# Mutating a helical minibinder against HisH

The target was HisH, a subunit of imidazole glycerol phosphate synthase, from Candidatus Portiera aleyrodidarum.

Target sequence: MTIIIVDYGVGNLYSVANAIKKVTNENVIVSNKAKDIKNANRIILPGQGAIKDCINGLKKKELYWLIKDLIYKNNKPILGICIGQHLFMESSEENNSVFCINYIPGIVKKYNNKNYNLNFKIPHIGWNVVYKYNDHPIWRGIKSGSRFYFVHSYYVKSKFKKNIFGITEYGGRRANVIIGYNSIITVQFHPEKSSFIGLKFLKNFIRWEP

Starting design: FYDDFFEDDDFDEEMALEFFLEHIMDQYQEFMEALENNDLTPEERKILLRQYLENIREDYRQFREFVQ

The predicted pose of the binder on its target:
């Protein structure tokens, strides 16, 4: 069994790799080679940089089309983290609007800070509770209301409730922070930075058989 | 399936402690880098410190729940 962490560039890839290695003895690789992605049994798309740069980087390495092909033709489990969640949506308001893969209906929106009377800050940084919305194997041994680590200025608004597995509240908004469809599960938070509950989440992804 | 936090192990408080200490060290490193890479106001420094302390508190809370 091989788990690939797709390398968009330099960043927190090793934090994700280290967290995965703590919860499995399976082979964990970091790569941007199409051959390695095709041969892997599970794929992790970590968050890094701005969504526009991520999409352009994937296209330059011809990985964008490979990932789209895998989504539609395979039941290979894929975890998207942070920007890796946004990638699957229709579009994002980030970078003066960017088209994404358009696999999961919905859009990525910027937090509205029109009213600062509530001392609301952007970005959303820190620990926040995540409530279960629809049930999913990813919740095994994780209580609704468990705390995860967030650092983001944009959030997903899913078009359909059936795709929502977890929500959080911040800045007077309900953000859809666990979103999925078929063999794809994505999170806004950083399980690799969410301590023991984050490792439990990652273990659940590794054992998930969609 | 096993229903414990780390399914590959029956029980390993020593591994849990090692993870906790490593994660604390990583949090400290990130905090120190944030302080060094920016010309921060005193108020901004207080905010970073508060965030760091919140992270450490949550790490410890989860560690205590795991080894309980």
């Amino acid at each position: 069994m091989t788990i690939i962490i797709v390398d968009y560039g330099v960043g927190n890839l090793y934090s994700v790799a280290n967290a995965i290695k703590k919860v499995t003895n399976e082979n964990v690789i970091v790569s941007n080679k199409a051959k390695d992605i095709k041969n892997a049994n599970r794929i992790i798309l970590p968050g890094q940089g701005a969504i526009k740069d991520c999409i352009n980087g994937l296209k330059k390495k011809e990985l964008y089309w490979l990932i789209k092909d895998l989504i539609y033709k395979n039941n290979k489990p894929i975890l998207g983290i942070c920007i890796g969640q946004h990638l699957f949506m229709e579009s994002s308001e980030e970078n003066n609007s960017v088209f994404c893969i358009n696999y999961i209906p919905g859009i990525v929106k910027k937090y509205n800070n029109k009213n600062y009377n509530l001392n609301f800050k952007i970005p959303h940084i820190g620990w926040n509770v995540v409530y279960k919305y629809n049930d999913h194997p990813i919740w095994r041994g994780i209580k609704s209301g468990s705390r995860f680590y967030f650092v983001h200025s944009y959030y997903v608004k899913s078009k359909f409730k059936k795709n929502i597995f977890g929500i959080t509240e911040y800045g007077g908004r309900r953000a859809n922070v666990i979103i999925g469809y078929n063999s794809i599960i994505t999170v806004q938070f950083h399980p690799e930075k969410s301590s023991f509950i984050g490792l439990k989440f990652l273990k659940n992804f590794i054992r998930w058989e969609p | 399936f096993y229903d414990d936090f780390f399914e590959d192990d029956d029980f390993d408080e020593e591994m849990a402690l090692e993870f906790f200490l490593e994660h604390i060290m990583d949090q400290y490193q990130e905090f120190m880098e944030a302080l060094e890479n920016n010309d921060l106001t005193p108020e901004e420094r207080k905010i970073l410190l508060r965030q760091y302390l919140e992270n450490i508190r949550e790490d410890y809370r989860q560690f205590r729940e795991f080894v309980q």

The 68-residue, three-helix binder gathered Ala16, Phe19, Phe20, Phe63 and Phe66 around the target's helical Phe196. Its third helix ran toward target strand residues Trp127 and Arg147, while Glu22 paired with target Lys22. All structures and binding outcomes here were predicted by computation, and none was measured. Each candidate was built on the baseline, the best design so far.

## E54D

The predicted binding call for E54D was no change. Glu54, in helix 3, only grazed target Trp127, as did the shorter aspartate. The baseline stayed.

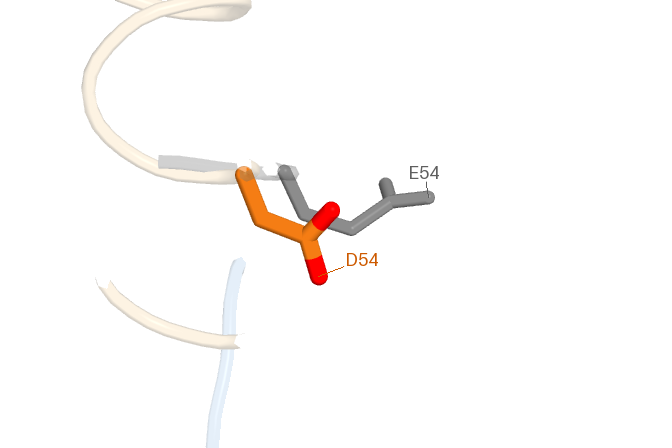
E54D, with no target residue near enough to draw; close-ups show old side chains in gray, new ones in orange and target residues in blue. Throughout, dashed lines are the polar contacts of just the one model drawn; the text goes by what most predictions agree on, which may be fewer bonds.

## D9L

With D9L, predicted affinity rose. Asp9, in helix 1, had lacked a stable partner, whereas leucine nestled against target Phe196, Leu199 and Lys200, probably extending the hydrophobic interface. The binder's Asp8 also gained a backbone hydrogen bond to target Lys203. This became the baseline.

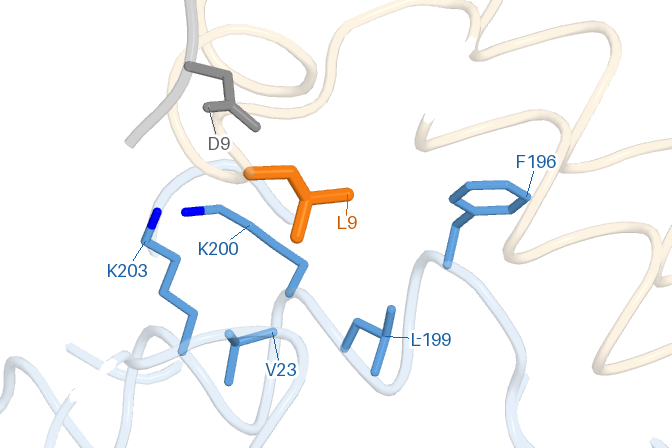
D9L, with the old binder overlaid on the new pose, near target Phe196, Leu199 and Lys200.

## F63E

The modelled effect of F63E on target engagement was a large reduction. The helix 3 ring had rested against target Phe196; glutamate made no lasting contact. The binder shifted, losing interactions with target Ile197, Leu199 and Lys203. A charge likely suited this hydrophobic patch poorly, and the mutation was dropped.

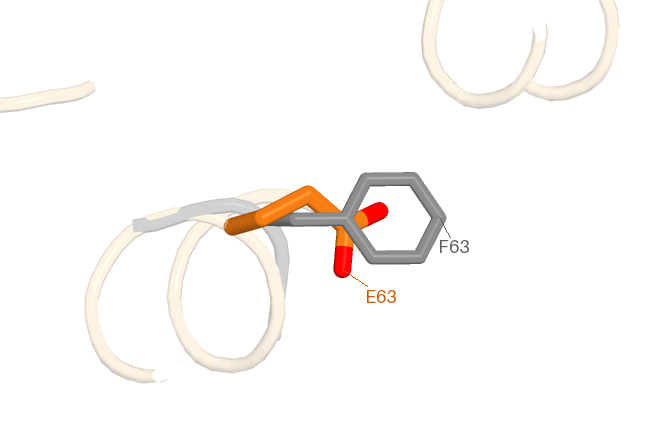
F63E, with the old binder overlaid on the new pose and no target residue within drawing range.

## L9F and F19M

Predicted binding with L9F and F19M worsened sharply. Phe9 kept only target Lys200 of leucine's partners. Met19, in helix 2, kept target Phe196 but lost Lys22, Ser195 and Leu199. Either mutation could have been responsible, and neither was retained.

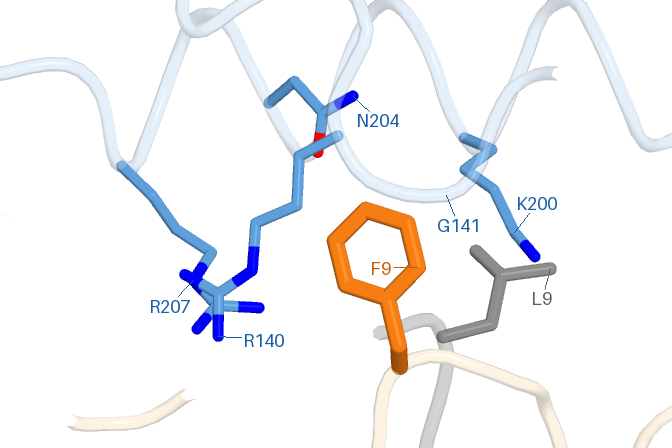
L9F, with the old binder overlaid on the new pose, near target Arg140, Lys200 and Arg207.

## I47L, N55R and E58Q

The computed call for I47L, N55R and E58Q, all in helix 3, was a large loss. Ile47 had brushed target Lys121, Asn55 had hydrogen-bonded to target Trp127, and Glu58 had formed a salt bridge with target Arg147. The candidate could not be placed reliably, so its contacts were unknown. Removing an acid and adding a positive charge near that arginine may have hurt. The baseline stayed.

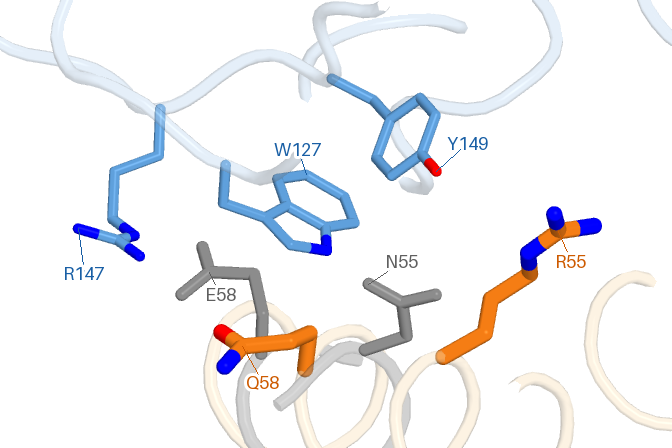
E58Q and N55R beside target Trp127, Arg147 and Tyr149.

## D8H

With D8H in helix 1, predicted affinity held steady. Histidine gave up aspartate's salt bridges to target Arg140, Lys200 and Arg207 but still touched Lys200 and kept the backbone bond to Lys203. Those charge pairs seemed dispensable. Asp8 remained.

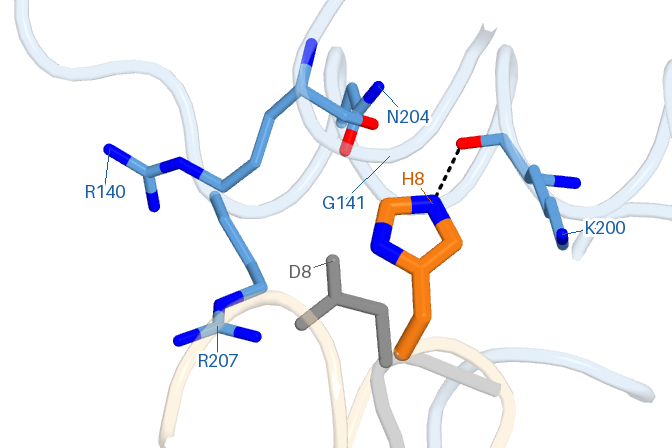
D8H beside target Arg140, Lys200 and Arg207.

## F66Y

Modelled target engagement improved with F66Y. Both rings lay against target Phe196 from helix 3, and the binder's Phe5 lost touch with target Ile197, so the contacts did not explain the gain. Tyr66 entered the baseline.

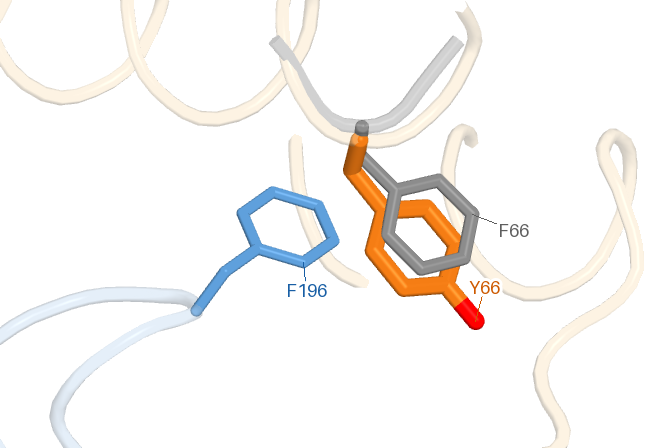
F66Y beside target Phe196.

## H23M and N55S

Predicted binding with H23M and N55S improved. Methionine, in helix 2, replaced histidine against target Ser195, and serine preserved asparagine's hydrogen bond to target Trp127. The binder's Gln51 newly reached target Ile125, perhaps reflecting a closer fit. Both mutations were kept, their contributions unseparated.

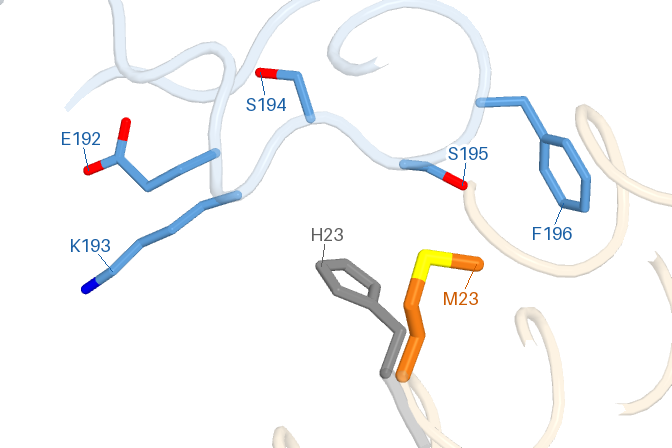
H23M beside the target's Glu192 to Phe196 stretch.

## A16Y and F19L

The predicted call for A16Y and F19L was a large loss. Tyr16 still met target Phe196, while Leu19 lost target Ser195. The binder's Leu9 and Phe11 both left target Leu199, despite a new salt bridge from Asp26 to target Lys22. A bulky ring replacing alanine may have crowded the interface, though this was not tested alone. Both were discarded.

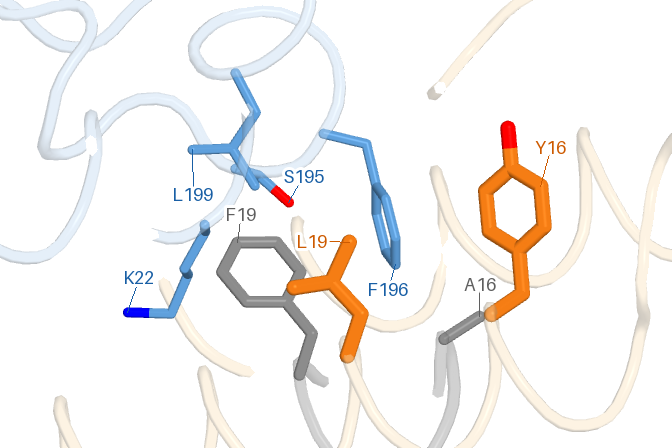
F19L and A16Y beside target Lys22, Ser195, Phe196 and Leu199.

## F19I and S55N

With F19I and S55N, predicted affinity held. Ile19 kept target Lys22 and Phe196 but lost Ser195 and Leu199; the binder's Met23 reached Leu199 instead, possibly compensating. Asn55 maintained the bond to target Trp127. Position 19 evidently did not always need a ring, but the baseline stayed.

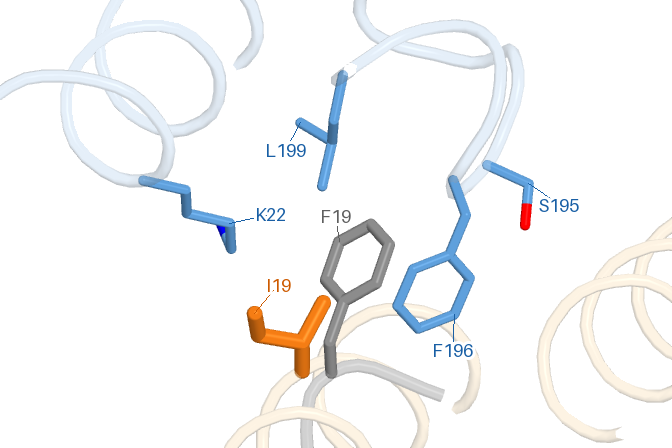
F19I beside target Lys22, Ser195, Phe196 and Leu199.

## F1Y, L9K and A16L

Modelled engagement fell steeply with F1Y, L9K and A16L. The previously unengaged first residue now hydrogen-bonded to target Asn25, but Lys9 lost leucine's contacts and Leu16 only skimmed target Phe196. The binder moved, plausibly because of the new charge or added bulk beside the hydrophobic patch. None was retained.

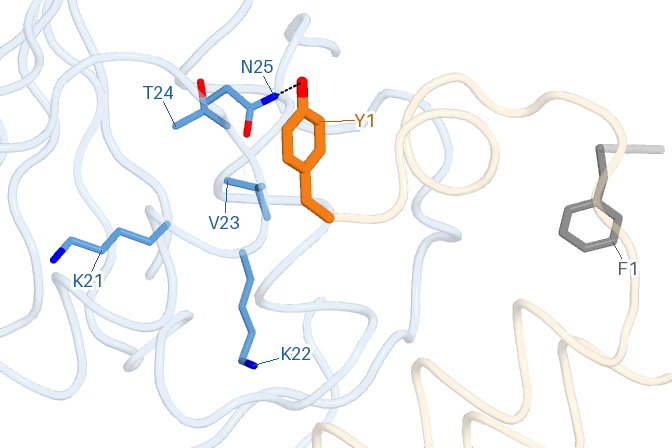
F1Y, with the old binder overlaid on the new pose, beside target Lys21 to Asn25.

## F6L, I47L and D59N

Predicted binding with F6L, I47L and D59N improved. Leu6 lightly met target Lys203 and Arg207, where phenylalanine had been unengaged, and Leu47 lost a faint contact with target Lys121. Asn59 kept aspartate's hydrogen bond to target Ser195 without the charge. The binder's Asp8 also paired with target Lys200. No single cause stood out, and all three were carried forward.

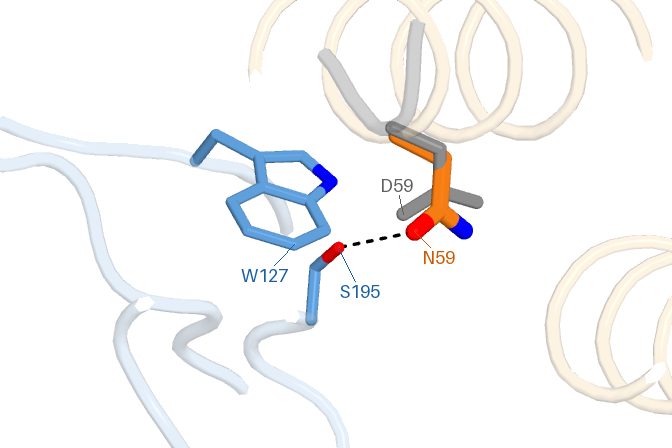
D59N beside target Trp127 and Ser195.

## D3S, L53Q and E54D

The computed call for D3S, L53Q and E54D was no change. Positions 3 and 53 stayed off the interface, while Asp54 loosened glutamate's contact with target Trp127 at little apparent cost. The baseline stayed.

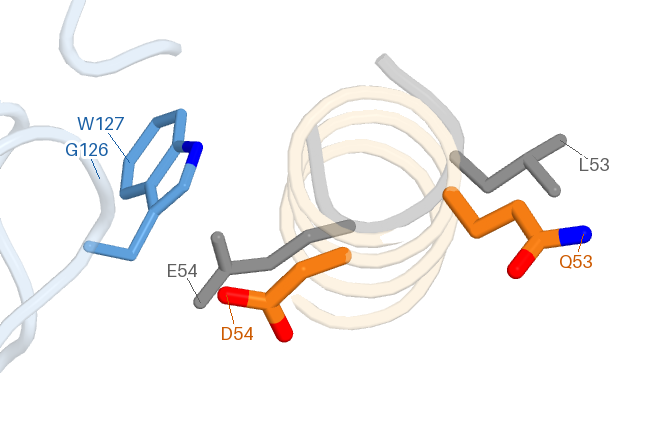
E54D and L53Q near target Gly126 and Trp127.

## F20K

With F20K, predicted affinity fell. Phe20, in helix 2, had helped enclose target Phe196, and lysine found no stable partner. A new hydrogen bond from the binder's Gln62 to target Ser195 apparently could not offset the lost aromatic packing. Phe20 remained.

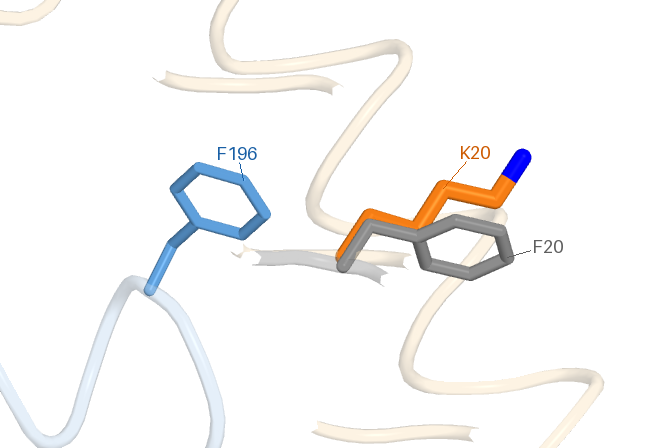
F20K beside target Phe196.

## F63E on the updated baseline

Modelled engagement dropped sharply with F63E. Glutamate again abandoned target Phe196 and the binder shifted, this time pulling Glu54 and Ser55 off target Trp127. The intervening mutations had not made a charge tolerable here, and it was dropped.

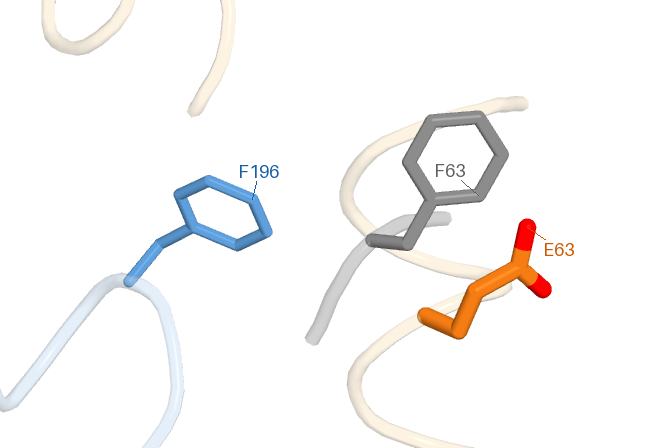
F63E beside target Phe196.

## E7A, Q27Y and Y66F

Predicted binding with E7A, Q27Y and Y66F improved. Ala7 gave up glutamate's contact with target Gly141. Where Gln27 had grazed target Trp127 from helix 2, tyrosine lay against it and hydrogen-bonded to the target's Lys193 backbone, using both ring and hydroxyl. Restored Phe66 added target Ile197, and the binder's Phe5 joined the hydrophobic patch. All three were kept, with credit unresolved.

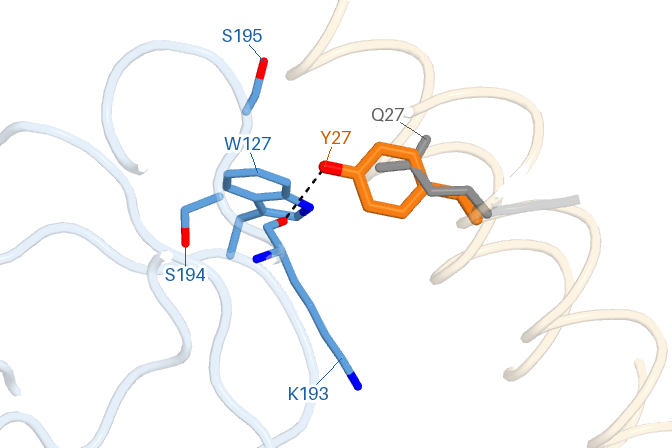
Q27Y beside target Trp127, Lys193, Ser194 and Ser195.

## The final design

That candidate was the overall best, with a confidently modelled interface and far better predicted binding than the start. It carried F6L, E7A, D9L, H23M, Q27Y, I47L, N55S and D59N.

Final sequence: FYDDFLADLDFDEEMALEFFLEMIMDYYQEFMEALENNDLTPEERKLLLRQYLESIRENYRQFREFVQ

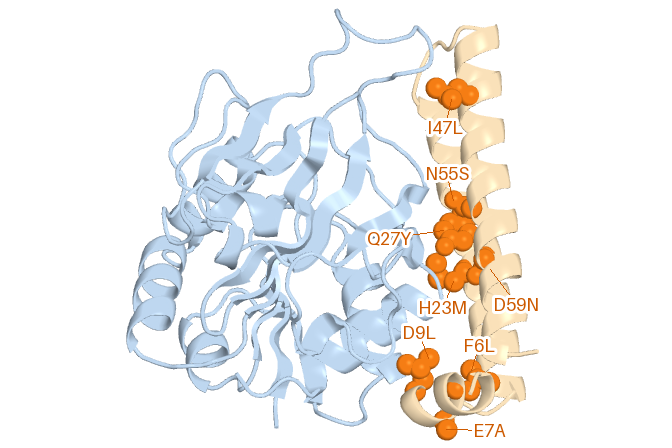
The final complex, with the target pale blue, the binder pale orange and side chains differing from the start as orange spheres.

## What this target wants

The predictions favored a hydrophobic enclosure around target Phe196, Ile197 and Leu199: phenylalanine at binder positions 20 and 63, leucine at 9, either phenylalanine or tyrosine at 66, and probably a small residue at 16. Position 19 accepted phenylalanine or, alongside S55N, isoleucine.

Beside this patch, the favored design set Tyr27 and a small hydrogen-bonding residue at 55 against target Trp127, Asn59 and Gln62 against target Ser195, and Glu58 against target Arg147. The acid at binder position 8 was replaceable.

The predictions most clearly disfavored glutamate at 63 and lysine at 20. Bulk at 16, lysine or phenylalanine at 9, and arginine at 55 with loss of Glu58 also looked worth avoiding, though these appeared only in combinations.